Designing an antibody Fv against a YlxR domain-containing protein

The target, a YlxR domain-containing protein from the Terrabacteria group: MEPVRTCIGSRRRAPRSSLLRVVALGDGRVVADPKAVMPGRGAWLTPTVDAYELAVKRRAFRRALRLDREPDTSSVLEYLQGLTAAPASERPDTTEQAERLMDN

The starting Fv: VH: EVQLQQSGAELVKPGASVKLSCKASGYTYSDYVTYWVKQRPGQGPEWIGEIDAVNGNTKFNEKFKSKATLTVDKSSSTAYIQLSSLTSEDSAVYYCSSLNDDDPDSEALYYWGQGTTLTVSS VL: DVVMTQTPKFLLVSAGDRVTITCKASQSIMDDLAWYQQKPGQSPKLLIYYASRRNTGVPDRFTGSGYGTDFTFTISAVQAEDLAVYFCQQVYSYPLTFGGGTKLEIK

A model of the two together, with the target as the first chain:
């Protein structure tokens, strides 16, 4: 049975495989972990800019990741913006998301 | 399906310390947080603090920071609260509680242990 | 600390009555509010979180609403088994604080 997680932005439940994992680095940054392989505490986000913005508004990155200070989440936003430029049949990893593509 | 099993009632003398346990079962994820709550008769509950099972990090209500010590033993899925320098004001029911595995961001206390009654009496 | 002021402290009602309990927060907590039921001799049970979302298995007669500082919990038609203490908890900021509770008794 596939695990279900709640998106920290939209608060909607979804299969874990449909969500983006995000992880806190020790230096105050939060990064996308699209393959869900990075060590440490993670949180789950619907892979949309709207869900990201809700999570920021709710301060959910800090709370879900159990951080002492508000983190820098900008690299998650950059990752998500790269997804809107990519074809739906291609889901590149974080490195490929740095190459921005035009939205269809 | 998550169950929190707390240790039995304690009768202790003022000035002593006591360690209460909360054993978790039924978790399917490794990212749970254990909360501790104090409740005296006829009063609202008080949040003591929490411990993150992943990394052992704690957060406390400042009222309890010098009174309570929180630890976790991952191998036995058991959380502990130690209460020190006990006085009659510490007589209460102590609950452990945990978040919903599916929605830990809610901070809502979805799972509750049965409570441990602590009586501090000379 | 966020202070949760819960009213009333006590209600004596008849079966079938509508019950309304309020919690006011000393500052905005958005919708980060939970409601619990504690029956005599039992541990608390989560009824509502995010101010209005019912926990799984909670009957429809229990509803919650509110945003910001003013929150309402309603039992639309009280039943005998609803005899309990009800309390809110803000989960917006540390320390997580509870309302003082409302004891509900049925005639």
């Amino acid at each position: 049975m596939e695990p279900v997680r709640t998106c920290i932005g939209s608060r909607r439940r979804a299969p874990r495989s449909s969500l983006l994992r995000v992880v806190a680095l020790g230096d105050g940054r939060v990064v996308a972990d699209p393959k869900a392989v990075m060590p440490g505490r993670g949180a789950w986000l619907t892979p949309t800019v709207d869900a990201y913005e809700l999570a920021v508004k709710r301060r959910a990155f800090r709370r879900a990741l159990r951080l002492d200070r508000e983190p820098d989440t900008s690299s998650v936003l950059e990752y998500l913006q790269g997804l809107t430029a990519a074809p739906a049949s291609e889901r590149p990893d974080t490195t490929e998301q740095a190459e921005r593509l035009m939205d269809n | 399906e998550v169950q929190l099993q707390q240790s039995g009632a304690e009768l202790v003398k003022p000035g002593a310390s006591v360690k209460l346990s909360c054993k978790a079962s039924g978790y399917t994820y490794s990212d749970y947080v254990t909360y501790w709550v104090k409740q005296r008769p006829g009063q609202g509950p008080e949040w003591i603090g929490e411990i993150d099972a992943v990394n052992g990090n704690t957060k406390f209500n400042e009222k309890f920071k010098s009174k309570a010590t929180l630890t976790v033993d991952k191998s036995s899925s058991t959380a502990y609260i130690q209460l020190s320098s006990l006085t009659s004001e510490d007589s209460a029911v102590y609950y452990c509680s945990s978040l919903n595995d599916d929605d830990p961001d809610s901070e809502a206390l979805y799972y509750w242990g049965q409570g441990t009654t602590l009586t501090v009496s000379s | 600390d966020v202070v949760m002021t819960q009213t009333p402290k006590f209600l004596l009602v008849s079966a079938g009555d509508r019950v309304t309990i309020t919690c006011k927060a000393s500052q905005s907590i958005m919708d980060d509010l939970a409601w619990y039921q504690q029956k005599p001799g039992q541990s608390p049970k989560l009824l509502i979180y995010y101010a209005s979302r019912r926990n799984t298995g909670v009957p429809d007669r229990f509803t919650g609403s509110g945003y910001g500082t003013d929150f309402t919990f309603t039992i639309s038609a009280v039943q005998a088994e609803d005899l309990a203490v009800y309390f809110c908890q803000q989960v917006y900021s540390y320390p997580l604080t509870f309302g003082g509770g409302t004891k509900l008794e049925i005639k």

The site was rich in arginine. It spanned target strands bearing R5, T6, R11 and R13, helical residues R58, R62 and R63, and loops carrying R41, R59, R66 and D68. Heavy-chain loops reached R41, R66 and the strand around T6, while the light chain faced R11 and R58. Numbering is sequential along each chain. All structures and binding effects here were computed, and none was measured. Each variant was compared with the baseline, the best design up to that point.

1. Heavy-chain Y29S changed a residue with no stable contact, and light-chain D31N an aspartate salt-bridged to target R11 and R58. Predicted affinity fell. S29 made no lasting contact, and N31 offered only a hydrogen bond to R11. Losing charge between arginines probably hurt, but the swaps were not separated.

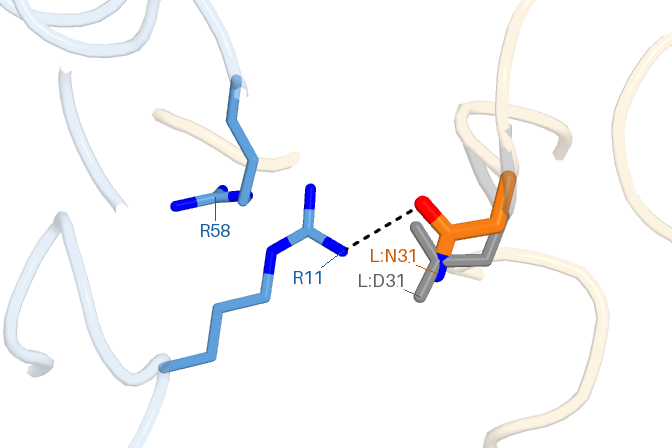
Light-chain D31N beside target R11 and R58, with the old side chain gray, the new one orange and target residues blue. Only one of the repeated predictions is pictured each time, with dashes for its possible hydrogen bonds; the text goes by what most predictions agree on, which may be fewer bonds.

2. Heavy-chain Y29D replaced the same tyrosine, this time alone. Predicted binding was weaker. D29 only grazed target R5, and light-chain D31 lost its salt bridge to R58. Local contacts do not explain this, though the ring may have supported its loop.

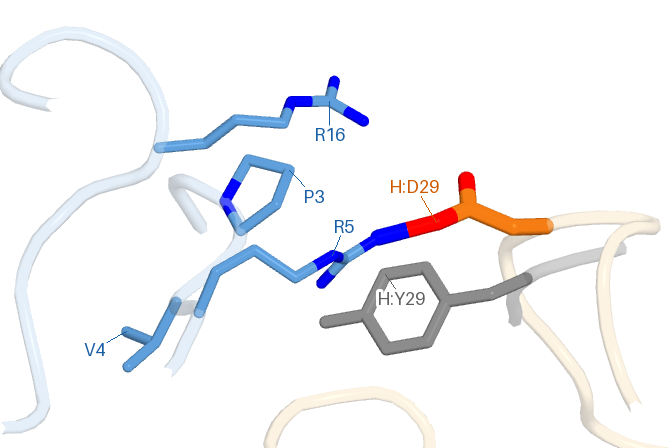
Heavy-chain Y29D with target P3, V4, R5 and R16.

3. Heavy-chain D52G removed an acid paired with target R41, while light-chain D32E lengthened one paired with R11 and R63. Predicted affinity fell sharply, and the Fv could not be placed reliably. Lost charge, a looser loop or a misplaced carboxylate could each have contributed.

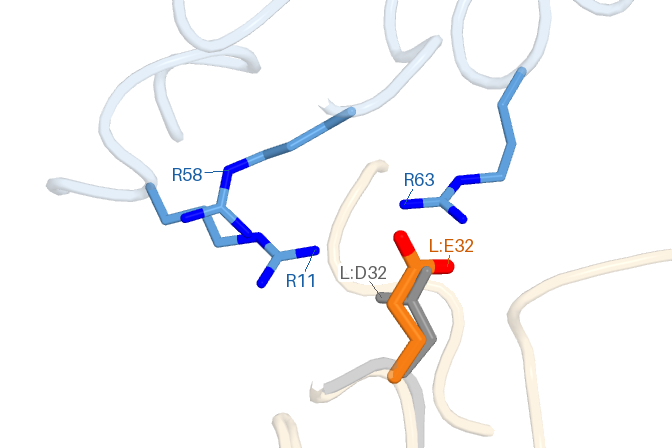
Light-chain D32E, overlaid on the baseline pose, with target R11, R58 and R63.

4. Heavy-chain K59Y replaced the lysine salt-bridged to target D68. The swap was computed to be unfavorable. Y59 merely brushed D68, and despite gains near G40, R5 and T6, target R63 lost salt bridges to both chains. A neutral ring was probably a poor partner for this acid.

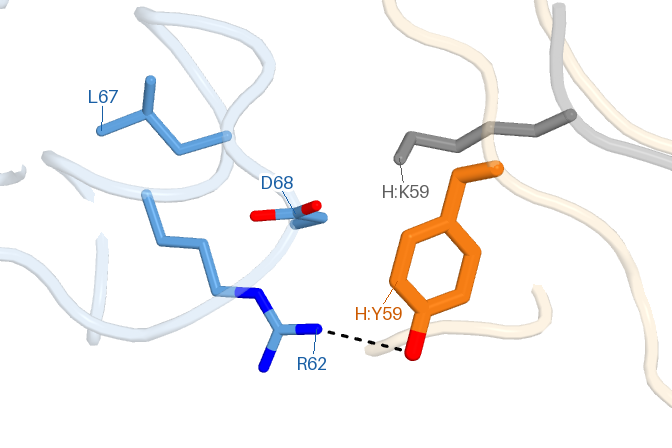
Heavy-chain K59Y with target R62, L67 and D68.

5. Heavy-chain N100L and E107L came with light-chain D31L and Y50F. N100 had grazed target R13, E107 had lain against R63 and paired with R66, D31 had bridged R11 and R58, and Y50 had rested on R11. Predicted binding weakened. L107 and F50 kept their packing, but L100 and L31 made no stable contact. Trading salt bridges for hydrocarbon probably suited this charged surface poorly.

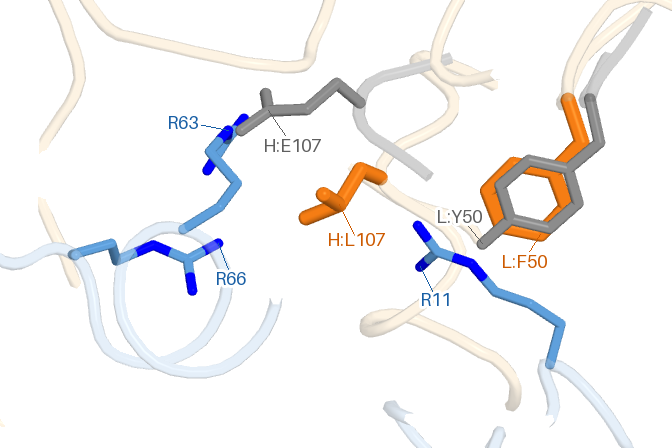
Heavy-chain E107L and light-chain Y50F with target R11, R63 and R66.

6. Heavy-chain L99D changed a leucine at the fringe of target R66. Predicted affinity rose, and this became the baseline. D99 formed a salt bridge with R66, likely supplying a charge partner where leucine had offered little. Heavy-chain D31 also paired with target R5, and heavy-chain D52 and V54 settled against R41 and G40, respectively.

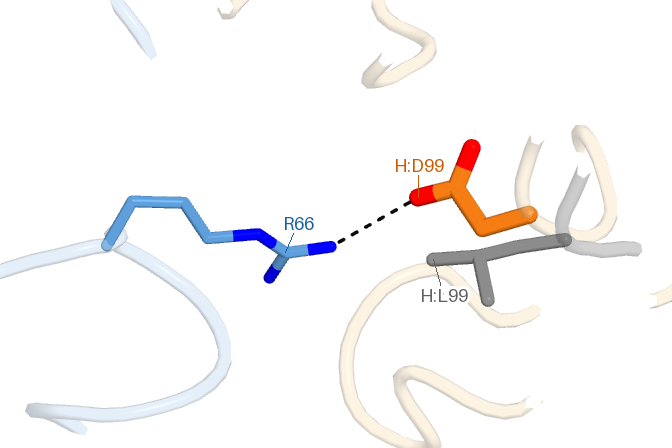
Heavy-chain L99D with target R66.

7. Heavy-chain V33M and light-chain Y50N altered residues lying against target R66 and R11, respectively. The pair was computed to be strongly unfavorable, and no dependable binding mode emerged. Methionine may have crowded R66, or asparagine may have left R11 unsupported.

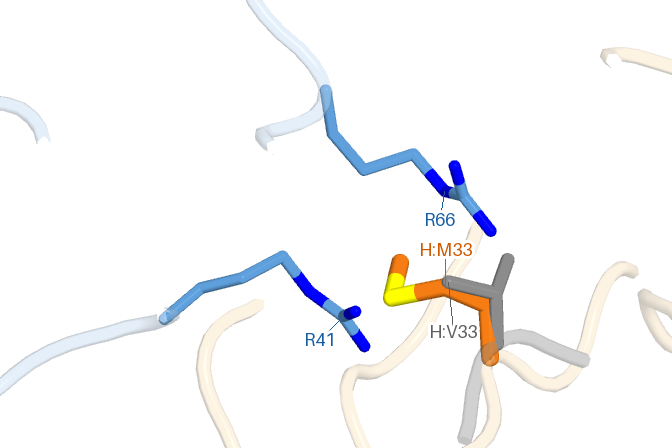
Heavy-chain V33M with target R41 and R66.

8. Heavy-chain D102E lengthened an acid that hydrogen-bonded to target T6 and paired with R13, while light-chain Y92D replaced a ring packed and hydrogen-bonded against R59. Predicted binding was stronger, and both swaps were carried forward. E102 preserved the old contacts, and D92 engaged R62 through a salt bridge and a backbone hydrogen bond. That new pairing is a plausible cause, though neither swap was tested alone.

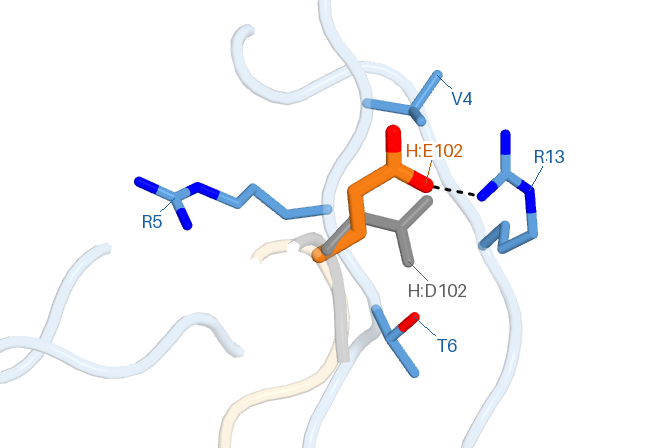
Heavy-chain D102E with target V4, R5, T6 and R13.

9. Heavy-chain S106N changed a CDR-H3 residue without a stable target contact. Predicted affinity was essentially unchanged, so the baseline stood. N106 found no partner either, and heavy-chain Y35 lost a hydrogen bond to target R66 at no evident cost.

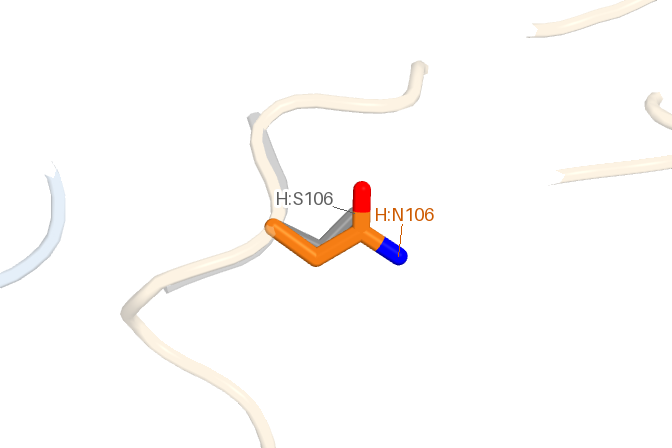
Heavy-chain S106N, with no target residue near enough to draw.

10. Heavy-chain P104N and E107R came together. P104 had packed against target A64 and made a backbone hydrogen bond to R66, while E107 had been salt-bridged to R66. Predicted binding held level, and neither was kept. N104 made only glancing contacts, and R107 lay against R63 and R66. Its packing may have offset repulsion from R62 and R66.

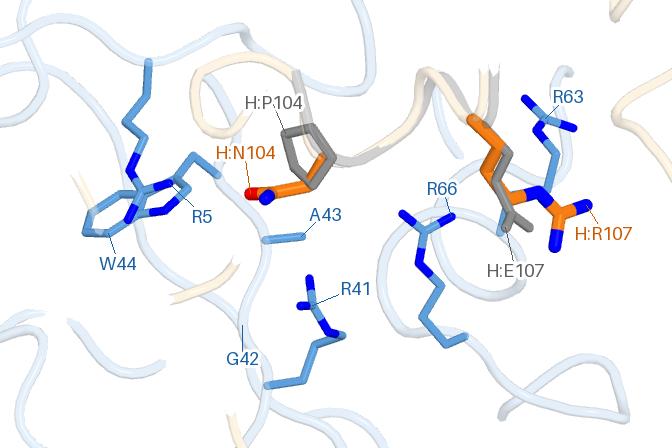
Heavy-chain P104N and E107R with target R5, R41, W44, R63 and R66.

11. Heavy-chain E107D shortened the acid paired with target R66. The swap was computed to be neutral and was set aside. D107 kept that salt bridge, although heavy-chain E50 and D105 lost theirs to R66 and R63. Side-chain length seemed to matter little here.

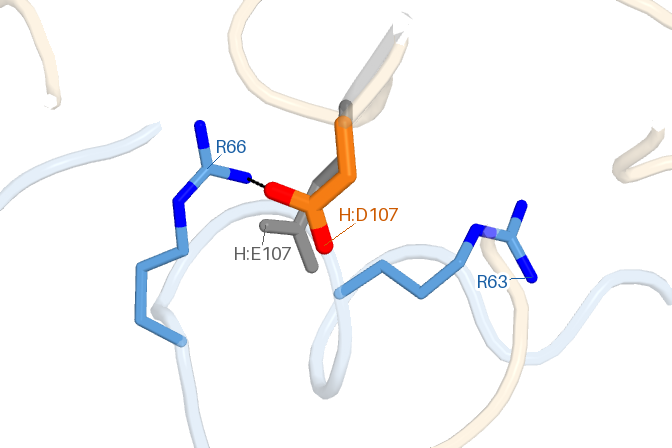
Heavy-chain E107D with target R63 and R66.

12. Heavy-chain D31K reversed a charge paired with target R5, at a position that also made a backbone hydrogen bond to R41. Predicted affinity dropped. The hydrogen bond survived, but the salt bridge vanished and K31 approached target R21, so attraction probably became repulsion. Neighboring heavy-chain hydrogen bonds to target V4 and R5 also went.

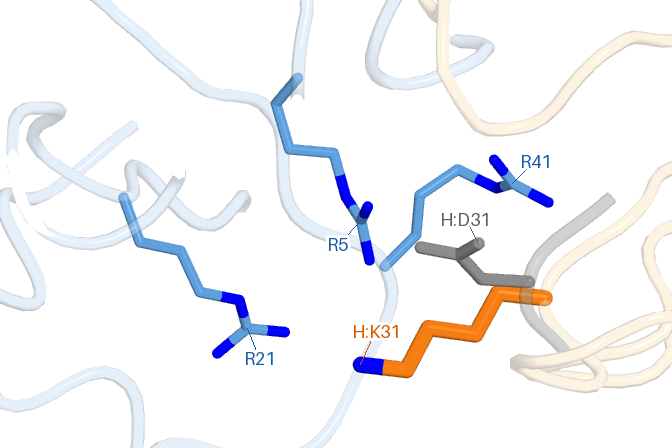
Heavy-chain D31K with target R5, R21 and R41.

13. Heavy-chain N55E and E102Q joined light-chain M30W and D92E. N55 had skimmed target R41, E102 had held T6 and R13, M30 had covered R58 and R59, and D92 had paired with R62. Predicted binding was much weaker. E55 reached G40 and E92 added a salt bridge to R59, but Q102 only hydrogen-bonded to R13, W30 lost R58, and heavy-chain D52 and V54 stopped packing against R41. Those losses likely outweighed the gains, with no single swap identifiable as the cause.

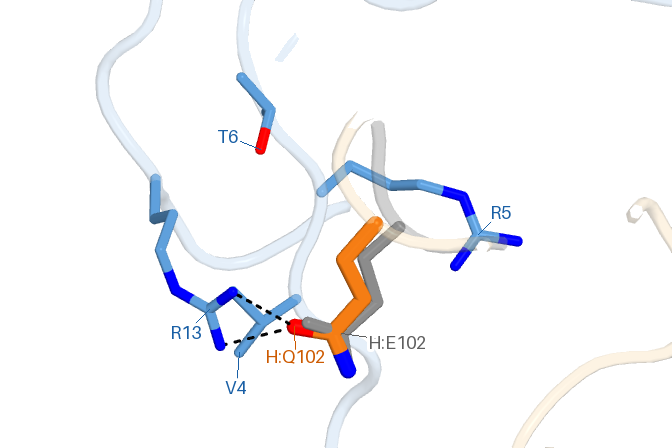
Heavy-chain E102Q with target V4, R5, T6 and R13.

14. Heavy-chain P104D replaced the proline resting on target A64. Predicted affinity hardly moved, and the baseline remained. D104 paired with R5, packed against A43 and kept the backbone hydrogen bond to R66. The new salt bridge may only have repaid the loss of proline's rigidity and packing.

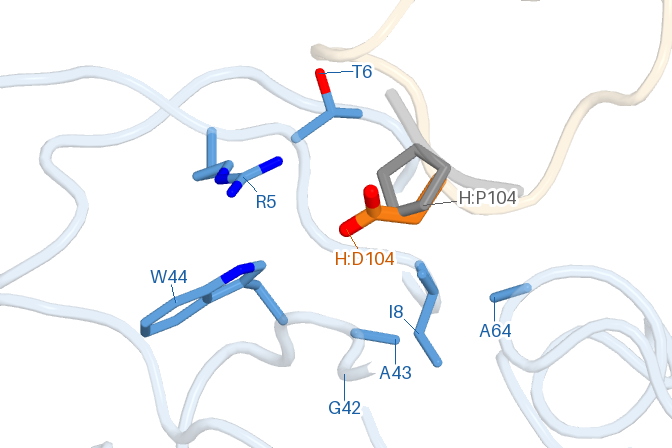
Heavy-chain P104D with target R5, A43, W44 and A64.

15. Heavy-chain N55D, P104N and E107R were combined with light-chain S93L. N55 had grazed target R41, P104 had contacted A64 and R66, E107 had paired with R66, and S93 had lacked a stable partner. The set was computed to be favorable and became the baseline. N104 packed against A64, and R107 against R63, close to R62. Since those swaps were neutral in variant 10, the gain probably required N55D, S93L or both. Yet D55 and L93 only brushed R41 and R62, so the contacts leave it unexplained.

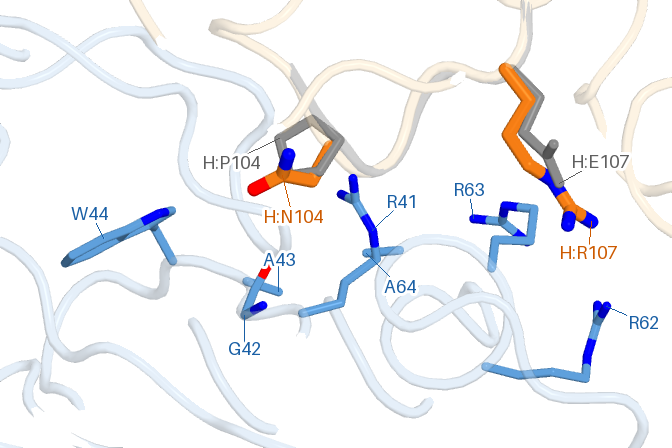
Heavy-chain P104N and E107R with target R41, W44, R62, R63 and A64.

16. Heavy-chain Y32F, D101Y and D103E accompanied light-chain Y50S. Y32 had skimmed target R41, D101 had made a backbone hydrogen bond to R5, and D103 and Y50 had packed against T6 and R11. Predicted affinity fell. F32 still skimmed R41 and E103 hydrogen-bonded to T6, but S50 scarcely reached R11. Y101 packed against R5 while heavy-chain Y29 lost its hold on V4 and R5, suggesting competition between the rings as one possible cost.

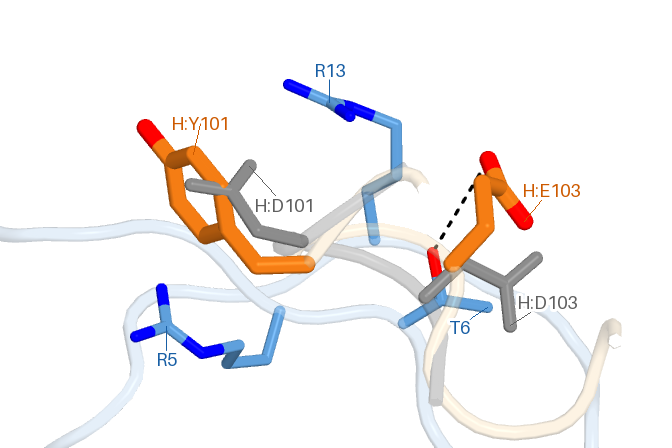
Heavy-chain D103E and D101Y with target R5, T6 and R13.

17. Heavy-chain K59T removed the lysine that paired with target D68 and contacted R66, while light-chain Y50L replaced the ring on R11. Predicted binding became far weaker. L50 still packed against R11, but T59 made no lasting contact, and CDR-H3 contacts rearranged. Losing the lysine probably contributed, as in variant 4, though leucine may share the blame.

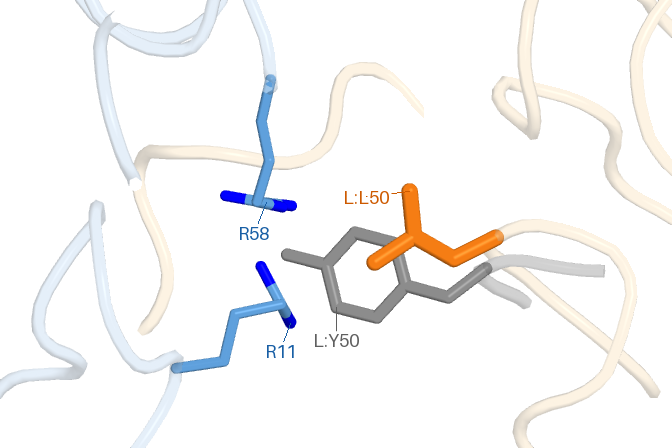
Light-chain Y50L with target R11 and R58.

18. Light-chain D32F replaced the aspartate salt-bridged to target R11 and R63. Predicted affinity stayed about the same, and the swap was not kept. F32 lay against R63, as heavy-chain D105 now did too. Aromatic packing on arginine may have compensated for the lost charge.

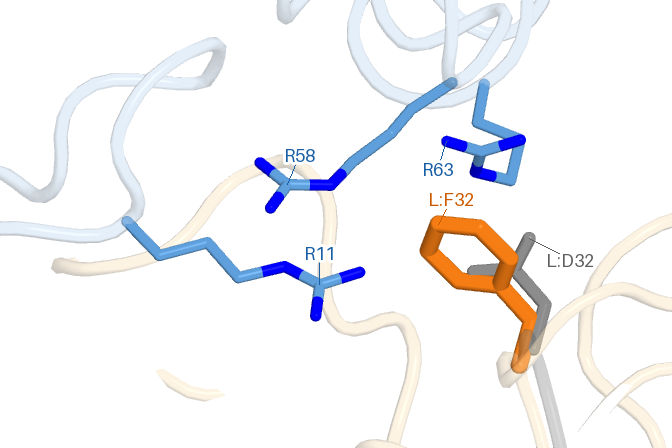
Light-chain D32F with target R11, R58 and R63.

The best design was variant 15, carrying heavy-chain N55D, L99D, D102E, P104N and E107R with light-chain Y92D and S93L. Its interface was modelled with confidence, and its predicted binding was far stronger than that of the start.

Its sequence: VH: EVQLQQSGAELVKPGASVKLSCKASGYTYSDYVTYWVKQRPGQGPEWIGEIDAVDGNTKFNEKFKSKATLTVDKSSSTAYIQLSSLTSEDSAVYYCSSDNDEDNDSRALYYWGQGTTLTVSS VL: DVVMTQTPKFLLVSAGDRVTITCKASQSIMDDLAWYQQKPGQSPKLLIYYASRRNTGVPDRFTGSGYGTDFTFTISAVQAEDLAVYFCQQVDLYPLTFGGGTKLEIK

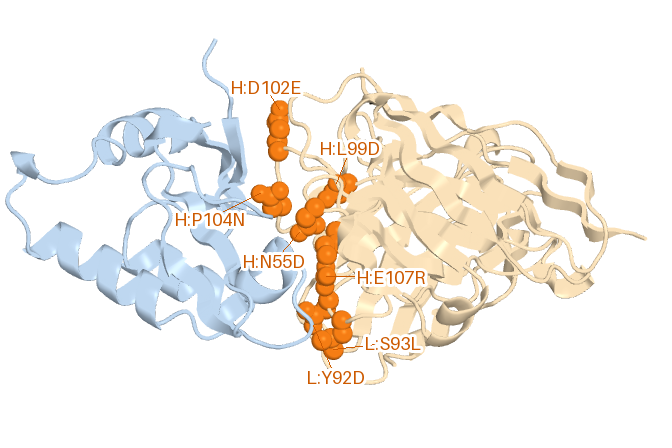
The whole final complex, with the target pale blue, the binder pale orange and side chains that differ from the start as orange spheres.

The predictions favored well-placed acids facing this target's arginines. On the heavy chain, these were D31 for target R5, E50 and D52 for R66 and R41, E102 for R13, and D105 for R63. Heavy-chain D99 helped too, though its salt bridge was not among the final contacts. On the light chain, D31 served target R11 and D92 served R62 and R63. Target D68 called for the opposite charge, heavy-chain K59.

The models also favored retaining the CDR-H3 hydrogen bonds to target R5 and T6, heavy-chain Y29 against P3 and R5, and light-chain Y50 against R11, although Y50 was never swapped alone. Heavy-chain positions 104, 106 and 107 were more forgiving, and light-chain 32 accepted phenylalanine. The changes to avoid were a positive charge at heavy-chain 31, removal of heavy-chain K59, and extra acid without a firm partner, as in heavy-chain Y29D.